Q: The target is a DUF721 domain-containing protein from a Bacteroidota bacterium, with this sequence: MMKRSNDRHMSEAVKEMLRNLGLEQKLLQVKLINSWEKVMGKTVANRTTDLLVSDKKLFVSLSSASLRQELFSVRNEICEKLNQEVGEDVISEVIFR

The starting binder is an antibody Fv: VH: EVQLVESGGGLVQPGGSLRLSCAASGFTISNQHLHWVRQAPGKGLEWVGWINAEVGGTDYADSVKGRFTISADTSKNTAYLQMNSLRAEDTAVYYCARDDVYIDYWGQGTLVTVSS VL: DIQMTQSPSSLSASVGDRVTITCRASQDIYKYLAWYQQKPGKAPKLLIYSASNLASGVPSRFSGSGSGTDFTLTISSLQPEDFATYYCQQYFNTPWTFGQGTKVEIK

The two are predicted to dock like this:
Amino acid sequence: MMKRSNDRHMSEAVKEMLRNLGLEQKLLQVKLINSWEKVMGKTVANRTTDLLVSDKKLFVSLSSASLRQELFSVRNEICEKLNQEVGEDVISEVIFR
Amino acid sequence: EVQLVESGGGLVQPGGSLRLSCAASGFTISNQHLHWVRQAPGKGLEWVGWINAEVGGTDYADSVKGRFTISADTSKNTAYLQMNSLRAEDTAVYYCARDDVYIDYWGQGTLVTVSS
Amino acid sequence: DIQMTQSPSSLSASVGDRVTITCRASQDIYKYLAWYQQKPGKAPKLLIYSASNLASGVPSRFSGSGSGTDFTLTISSLQPEDFATYYCQQYFNTPWTFGQGTKVEIK
Repeated sequence: MMKRSNDRHMSEAVKEMLRNLGLEQKLLQVKLINSWEKVMGKTVANRTTDLLVSDKKLFVSLSSASLRQELFSVRNEICEKLNQEVGEDVISEVIFR
Repeated sequence: EVQLVESGGGLVQPGGSLRLSCAASGFTISNQHLHWVRQAPGKGLEWVGWINAEVGGTDYADSVKGRFTISADTSKNTAYLQMNSLRAEDTAVYYCARDDVYIDYWGQGTLVTVSS
Repeated sequence: DIQMTQSPSSLSASVGDRVTITCRASQDIYKYLAWYQQKPGKAPKLLIYSASNLASGVPSRFSGSGSGTDFTLTISSLQPEDFATYYCQQYFNTPWTFGQGTKVEIK
């Protein structure tokens, strides 16, 4: 009977750990989004209409087609700088839409 | 054809006020940012400020904050630069410029002279 | 504020010469750099945007390169109408700032 009690405690501890990891990932995503203006400057921030992190991708909506073309050419540099600002590898890719 | 026509420049004494106009044609300012950039005689270009005509957001260079105000009247397709507490160092040609991320069109400028 | 430093302040050249002007930003501005040409008594005219993209109607003898902090404008074969003052300008963050200008004069 002691084995079953230990198994339940292990399962509950694993569930709480997974919940905490999920909360940490969401907090890191928020930190990354809040870093957008600092990293990209006010010119880009003033033309950004939406930011969303999903599946380690940052989706960026812009009000300017010409700005979208410019940022696409440096999208890997943007990804690196955003992760550096947060201090963690939160995203692997930046997607412009 | 895209055009920006500045007007309202002239001679004014220190401490005085002046309002510049920038009349736009060939595009609608409500979809654009408009800039004021000035050039003192024989000197380089200095950014003064900008307006997002759609939402009315503005920003200014430190040298003019609190003295200059940028506004827009989208029904007249016109931006304005209100200059108060003018100083001799404000003497310059003032350009209006269009921005869709980067400045792509400039007006011909209007001269403001601040002198006793 | 982001400071833009142009070099040289002036140069003398002959028609047909290759001309190179440099611009250095005090911090990383990615490719958010434009080049303008200004003739006496005239408004500036856009030549290059995004460091290397040629503006519409600008002759192909003009080219731009660079990213980050170091940028170059090149005129491959100088023409009589190219004698003017050239300005770089960063549009990464406010206040927008210009280089001090480079005057290109006939030799």

Where do they meet?

A: On a mostly helical surface of the target. Val39, Met40, Val44, Leu67, Leu71, Val74 and Ile78 supply nonpolar patches, flanked by charged Lys42, Arg47, Glu70, Glu77 and Lys81. All structures and outcomes here are computed predictions, not assay measurements.

Numbering is sequential along each chain. Binder residues carry VH or VL, and the rest are the target's. Each trial is compared with the template, the best design so far.

Q: VH Val101, in CDR-H3, rests against Leu67. What does leucine in its place do?

A: It is predicted to be harmless, with no gain, so the template stays. The leucine lies against Arg47 instead, and several neighboring contacts loosen. It seems to trade one contact for another.

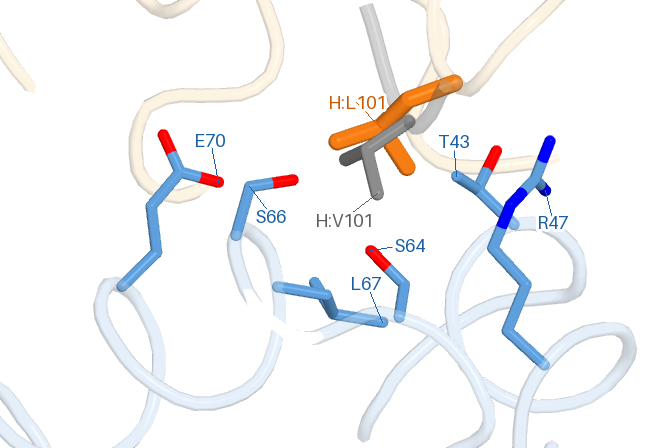
Leucine in place of VH Val101 near Arg47 and Leu67, with the old side chain gray, the new one orange and target residues blue. Dashes in these pictures mark polar contacts in a single prediction; the discussion ignores those that don't recur across predictions.

Q: VL Phe92, in CDR-L3, covers Met40 and Gly41 while its backbone hydrogen-bonds to Thr43. What about tyrosine there?

A: That variant is expected to be a weaker binder. It has no reliable modelled placement, so the cause is uncertain, though a hydroxyl may suit this spot poorly.

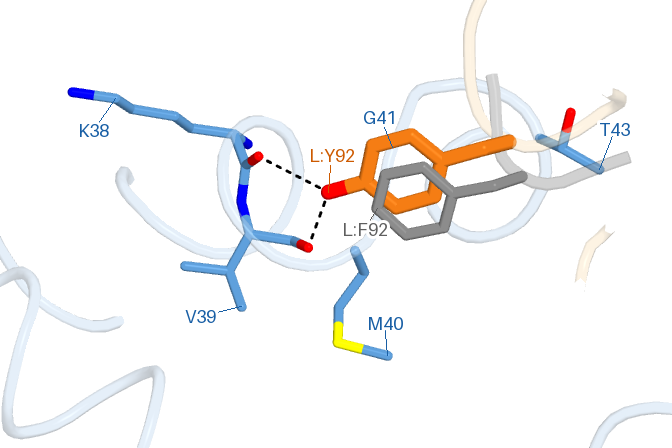
Tyrosine in place of VL Phe92, with Met40, Gly41 and Thr43.

Q: VL Asn93 touches Gly41 and hydrogen-bonds to the backbone of Lys42. How does phenylalanine fare in its place?

A: It is predicted to diminish binding sharply. Its position on the target is unresolved, but a bulky ring cannot make that hydrogen bond and may crowd the target's backbone.

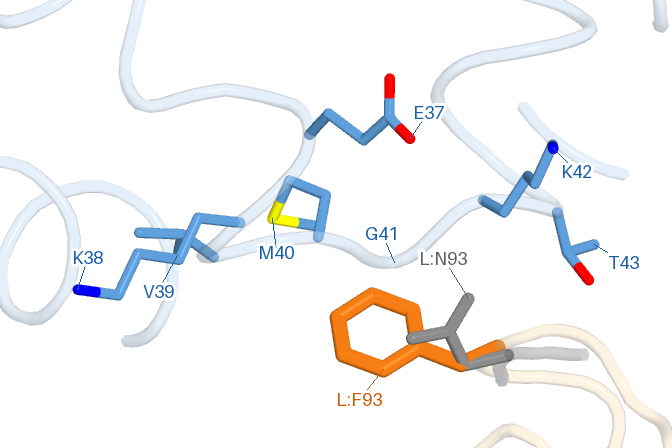
Phenylalanine in place of VL Asn93, laid onto the earlier design's pose near Gly41 and Lys42.

Q: In CDR-L1, VL Tyr30 hydrogen-bonds to the backbone of Val39 and leans on Lys81. What if phenylalanine replaces it?

A: The change is predicted to boost binding, and it enters the template. The hydrogen bond goes, and the ring lies along Glu77 and Lys81. Without the hydroxyl, it may settle more easily against their hydrocarbon stems.

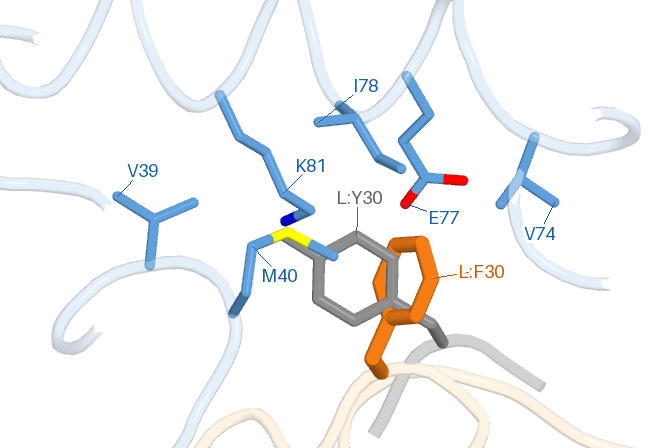
Phenylalanine in place of VL Tyr30, among Val39, Met40, Glu77 and Lys81.

Q: VL Ser50, in CDR-L2, now hydrogen-bonds to Glu70. What does glutamate do in its place?

A: This is predicted to be harmful. The glutamate presses against Glu70, and the two negative charges probably repel.

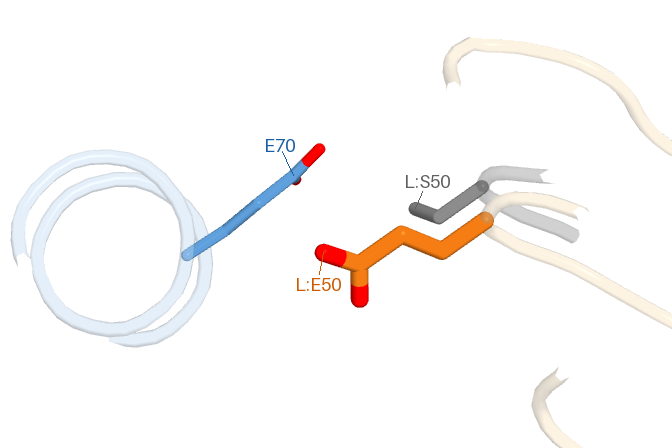
Glutamate in place of VL Ser50, beside Glu70.

Q: Take glutamine in place of VH His33, glycine in place of VH Asp100 and asparagine in place of VL Phe92. The histidine rests on Arg47, the aspartate grazes it, and the phenylalanine covers Met40 and Gly41. What follows?

A: The variant is expected to be a much weaker binder, with no dependable placement. Losing two rings and making CDR-H3 more flexible could each matter, but their effects cannot be separated.

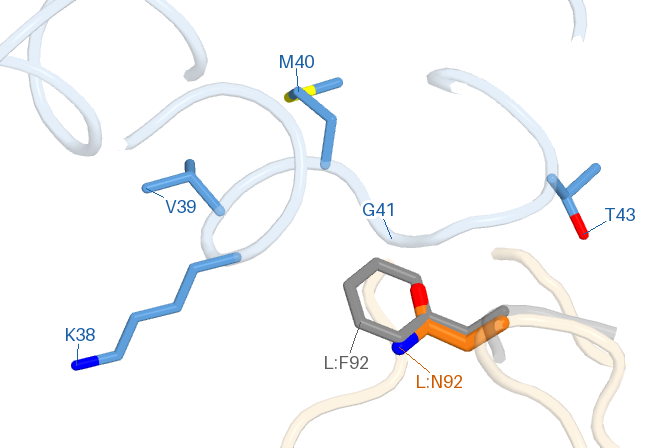
Asparagine in place of VL Phe92, laid onto the earlier design's pose near Met40, Gly41 and Thr43.

Q: VH Asp99 forms a salt bridge with Arg47. What about lysine in its place?

A: Reversing the charge is predicted to diminish binding. The lysine only brushes Arg47 and Ser66, and VH Trp50 loses its contact with Asn46. The broken salt bridge is the likely cost.

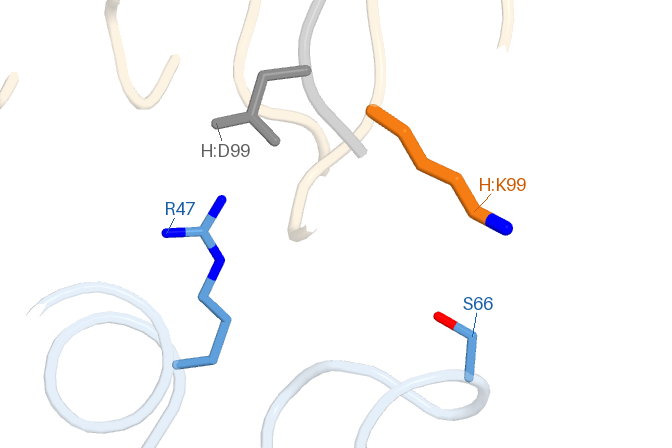
Lysine in place of VH Asp99, with Arg47 and Ser66.

Q: Consider aspartate in place of VH His33, leucine in place of VH Val101 and asparagine in place of VL Phe30. The histidine touches Arg47, the valine Arg47 and Leu67, and the phenylalanine Glu77 and Lys81. How does that go?

A: Together they are predicted to be harmful. The aspartate gains a salt bridge to Arg47 and a hydrogen bond to Asn46, but the leucine keeps only Arg47 and the asparagine makes no lasting contact. Lost packing may outweigh the new polar bonds, though no single change can be blamed.

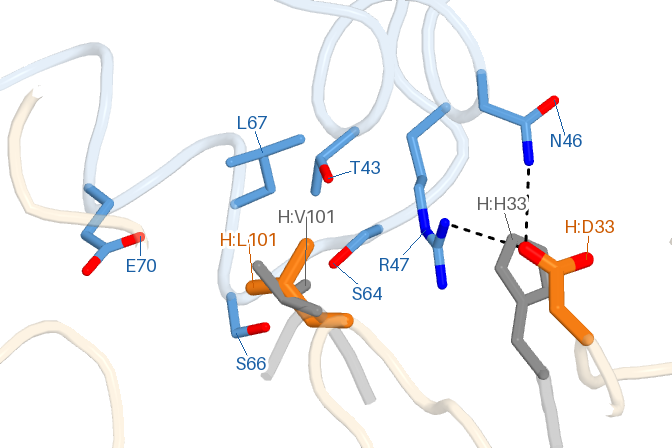
Leucine in place of VH Val101 and aspartate in place of VH His33, near Asn46, Arg47 and Leu67.

Q: What about alanine in place of VH Val101, leucine in place of VL Phe30 and asparagine in place of VL Tyr32? The first two old residues sit as before, and the tyrosine lies on Val44 and Leu71.

A: The set is predicted to be harmless, and the template stands. The alanine still reaches Leu67 and the leucine meets Met40 and Lys81, so these smaller nonpolar groups may suffice. The asparagine only skims Met40, Val44 and Glu70, and the contacts do not explain why that loss is tolerated.

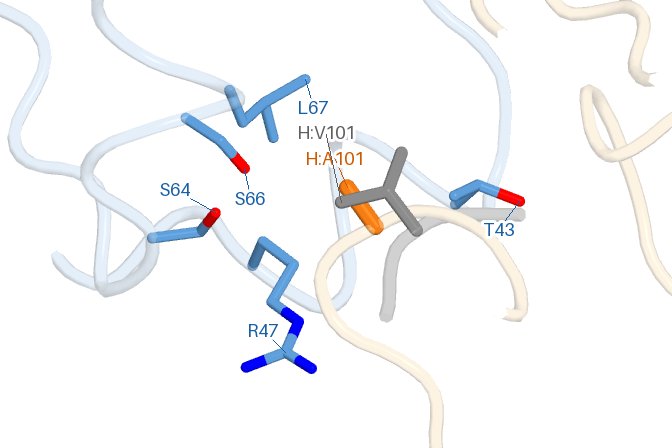
Alanine in place of VH Val101, near Arg47 and Leu67.

Q: VL Thr94 hydrogen-bonds to Lys42. What does isoleucine do there?

A: It is predicted to leave binding about the same, and is not kept. The isoleucine lies against Lys42, as VH Trp50 now does, so nonpolar contact perhaps offsets the missing bond.

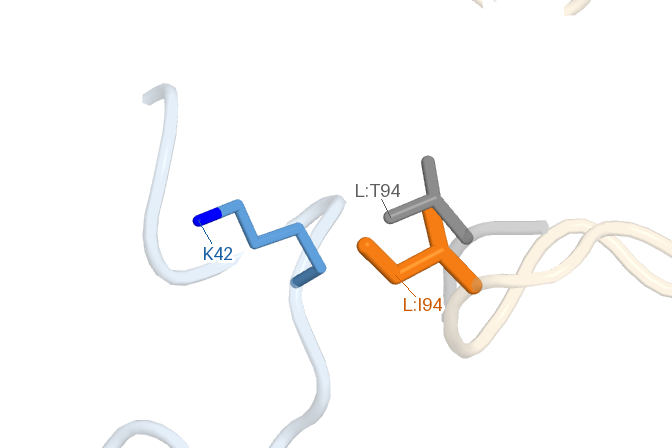
Isoleucine in place of VL Thr94, beside Lys42.

Q: And glycine in place of VL Ser50, the serine bonded to Glu70?

A: That is predicted to be harmless, without improving the template. Glycine makes no persistent contact, so the serine's bond seems dispensable. The earlier glutamate probably suffered from what it added.

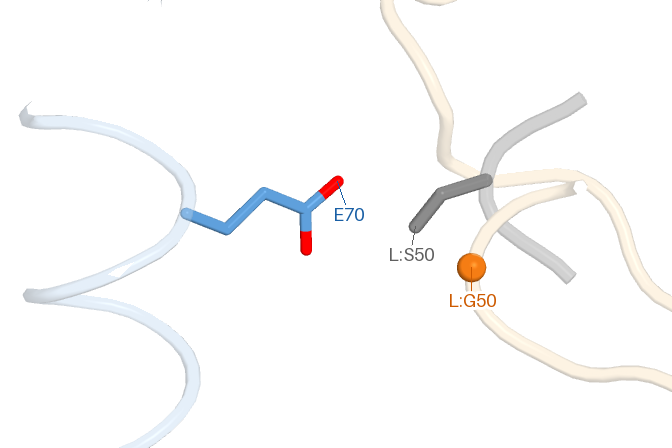
Glycine in place of VL Ser50, near Glu70.

Q: How does asparagine fare in place of VH Val101, which touches Arg47 and Leu67?

A: A weaker binder is expected. The asparagine keeps Leu67 and hydrogen-bonds to Glu70, but leaves Arg47. Since leucine was tolerated, as was alanine in a combination, polarity is a likelier problem than size: the new bond may not repay stripping water from the amide.

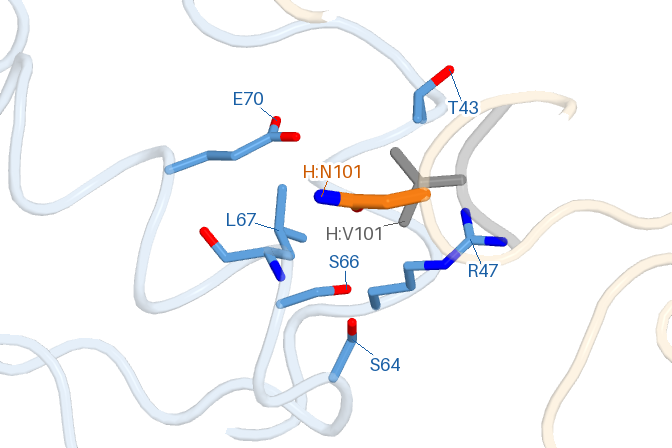
Asparagine in place of VH Val101, among Arg47, Leu67 and Glu70.

Q: VL Tyr32 lies on Val44 and Leu71. What happens with phenylalanine in its place?

A: It is predicted to boost binding greatly, and this becomes the template. The ring keeps both contacts and adds Leu67 and Glu70, while VL Ser50 loses its hydrogen bond. This largely nonpolar patch probably prefers a group with no polar tip to bury, which neither tyrosine nor asparagine offers.

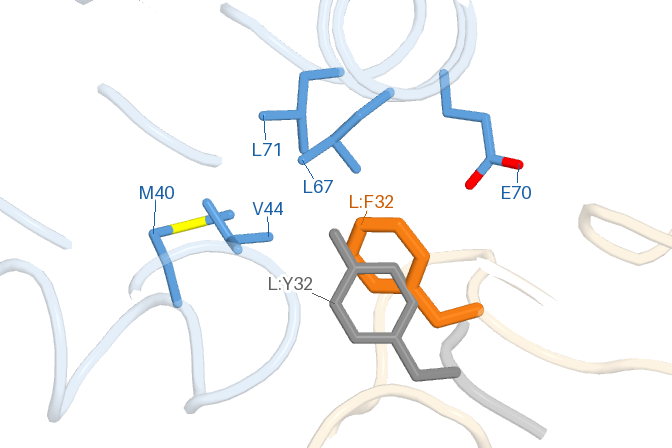
Phenylalanine in place of VL Tyr32, among Val44, Leu67, Glu70 and Leu71.

Q: Within CDR-H3, take histidine in place of VH Asp100, alanine in place of VH Val101 and phenylalanine in place of VH Tyr102. The aspartate grazes Ser64 and Ser66, the valine touches Arg47 and Leu67, and the tyrosine brushes Glu70. What results?

A: The combination is predicted to be very harmful. The histidine makes a backbone hydrogen bond to Ser66, the alanine keeps only Leu67, and the phenylalanine still brushes Glu70. Such modest shifts do not account for so large a drop.

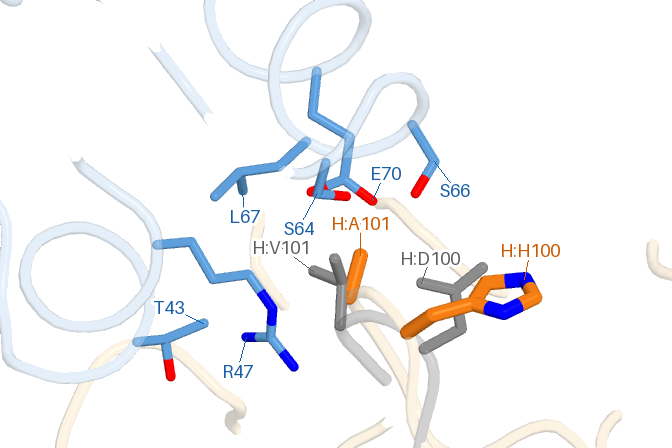
Alanine in place of VH Val101 and histidine in place of VH Asp100, near Arg47, Ser66 and Leu67.

Q: What about phenylalanine in place of VH Trp50, asparagine in place of VH Asp100 and aspartate in place of VL Phe92? The tryptophan skims Asn46, the old aspartate skims Ser64 and Ser66, and VL Phe92 covers Met40 and Gly41.

A: This is expected to be a far weaker binder. The new phenylalanine has no stable contact, and the asparagine hydrogen-bonds to Ser66. VL Asp92 bonds through its backbone to Lys42 and Thr43 but no longer covers Met40 and Gly41. That loss may contribute, though it is not isolated.

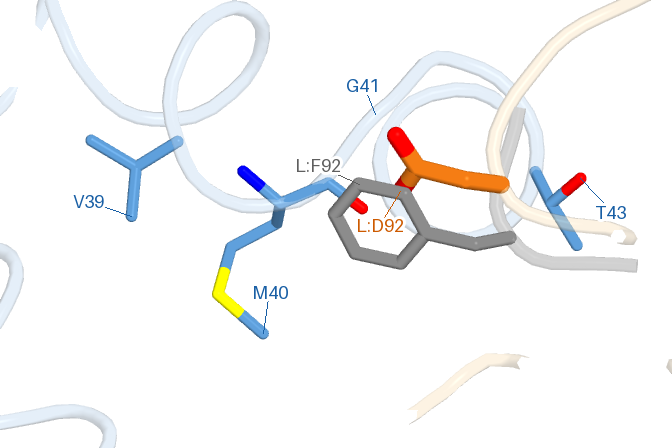
Aspartate in place of VL Phe92, with Met40, Gly41 and Thr43.

Q: Suppose leucine in place of VH Tyr102, arginine in place of VL Ser50 and tyrosine in place of VL Phe92. The first two old residues touch Glu70, VH Tyr102 only lightly, and the third sits on Met40 and Gly41. What then?

A: These changes are predicted to diminish binding severely. The leucine loses touch with the target, yet the arginine gains a salt bridge to Glu70 and a hydrogen bond to Ser73, and the tyrosine bonds to the backbone of Lys38 and Val39. Meanwhile VL Phe30 loses Met40 and VL Phe32 loses Leu67. The new polar bonds may come at the expense of nonpolar packing, and this tyrosine was also predicted to be harmful alone.

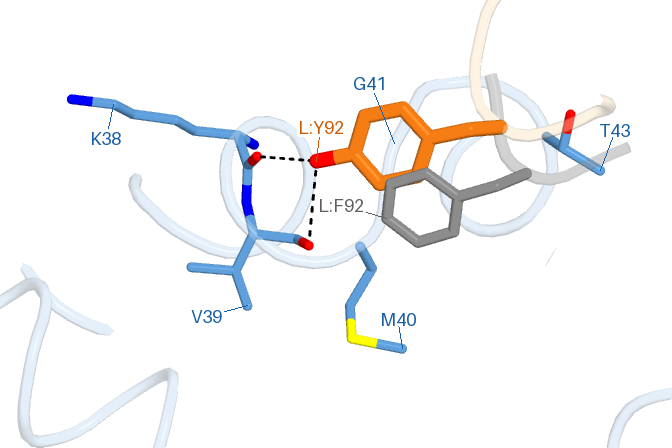
Tyrosine in place of VL Phe92, with Lys38, Val39, Met40 and Gly41.

Q: What of tyrosine in place of VH His33, with aspartates in place of VL Asn93 and VL Thr94? The histidine hydrogen-bonds to Arg47, the asparagine touches Lys42 and bonds to its backbone, and the threonine grazes Lys42.

A: The trio is predicted to be helpful and joins the template. The tyrosine lies against Arg47, VL Asp93 touches Gly41 and keeps the backbone bond, and VL Asp94 rests on Lys42. An aromatic ring suits arginine, and negative charge near a lysine may help even without a salt bridge, but the credit cannot be divided.

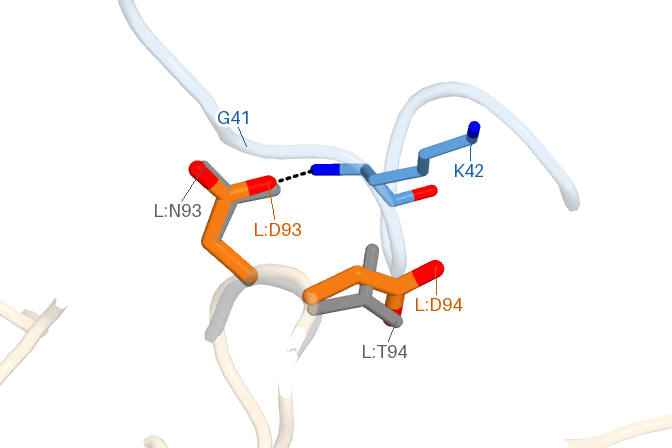
Aspartates in place of VL Asn93 and VL Thr94, beside Gly41 and Lys42.

Q: Which design is best overall?

A: That last template: VH: EVQLVESGGGLVQPGGSLRLSCAASGFTISNQYLHWVRQAPGKGLEWVGWINAEVGGTDYADSVKGRFTISADTSKNTAYLQMNSLRAEDTAVYYCARDDVYIDYWGQGTLVTVSS VL: DIQMTQSPSSLSASVGDRVTITCRASQDIFKFLAWYQQKPGKAPKLLIYSASNLASGVPSRFSGSGSGTDFTLTISSLQPEDFATYYCQQYFDDPWTFGQGTKVEIK

It carries VH Tyr33 and VL Phe30, Phe32, Asp93 and Asp94. It is expected to be a much stronger binder than the starting design, and its interface is modelled with confidence.

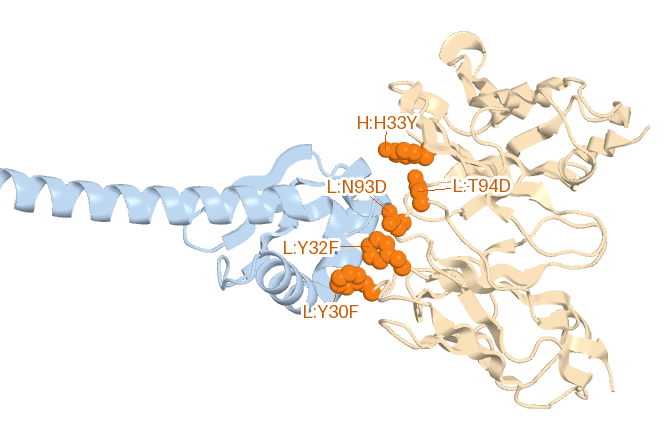
The final complex, with the target pale blue, the binder pale orange and side chains that differ from the start as orange spheres.

Q: What does this target want from a binder?

A: The predictions favor phenylalanine over tyrosine at three VL positions: 32 against Val44, Leu67 and Leu71; 30 against Met40, Val74, Ile78 and the stems of Glu77 and Lys81; and 92 over Met40 and Gly41. They also favor a nonpolar residue at VH 101, a small polar or acidic one at VL 93, and aspartate at VH 99 to pair with Arg47. Tyrosine at VH 33 and aspartate at VL 94 have support only within a combination.

The modelled interface also retains hydrogen bonds from VL Tyr91, Phe92 and Trp96 to Thr43, and salt bridges from VH Asp59 to Lys42 and VL Asp28 to Lys81, though most of these residues are never varied.

The predictions disfavor bulk at VL 93, an amide at VH 101, and like charges facing Glu70 or Arg47. Trading nonpolar packing for extra polar bonds tends not to pay.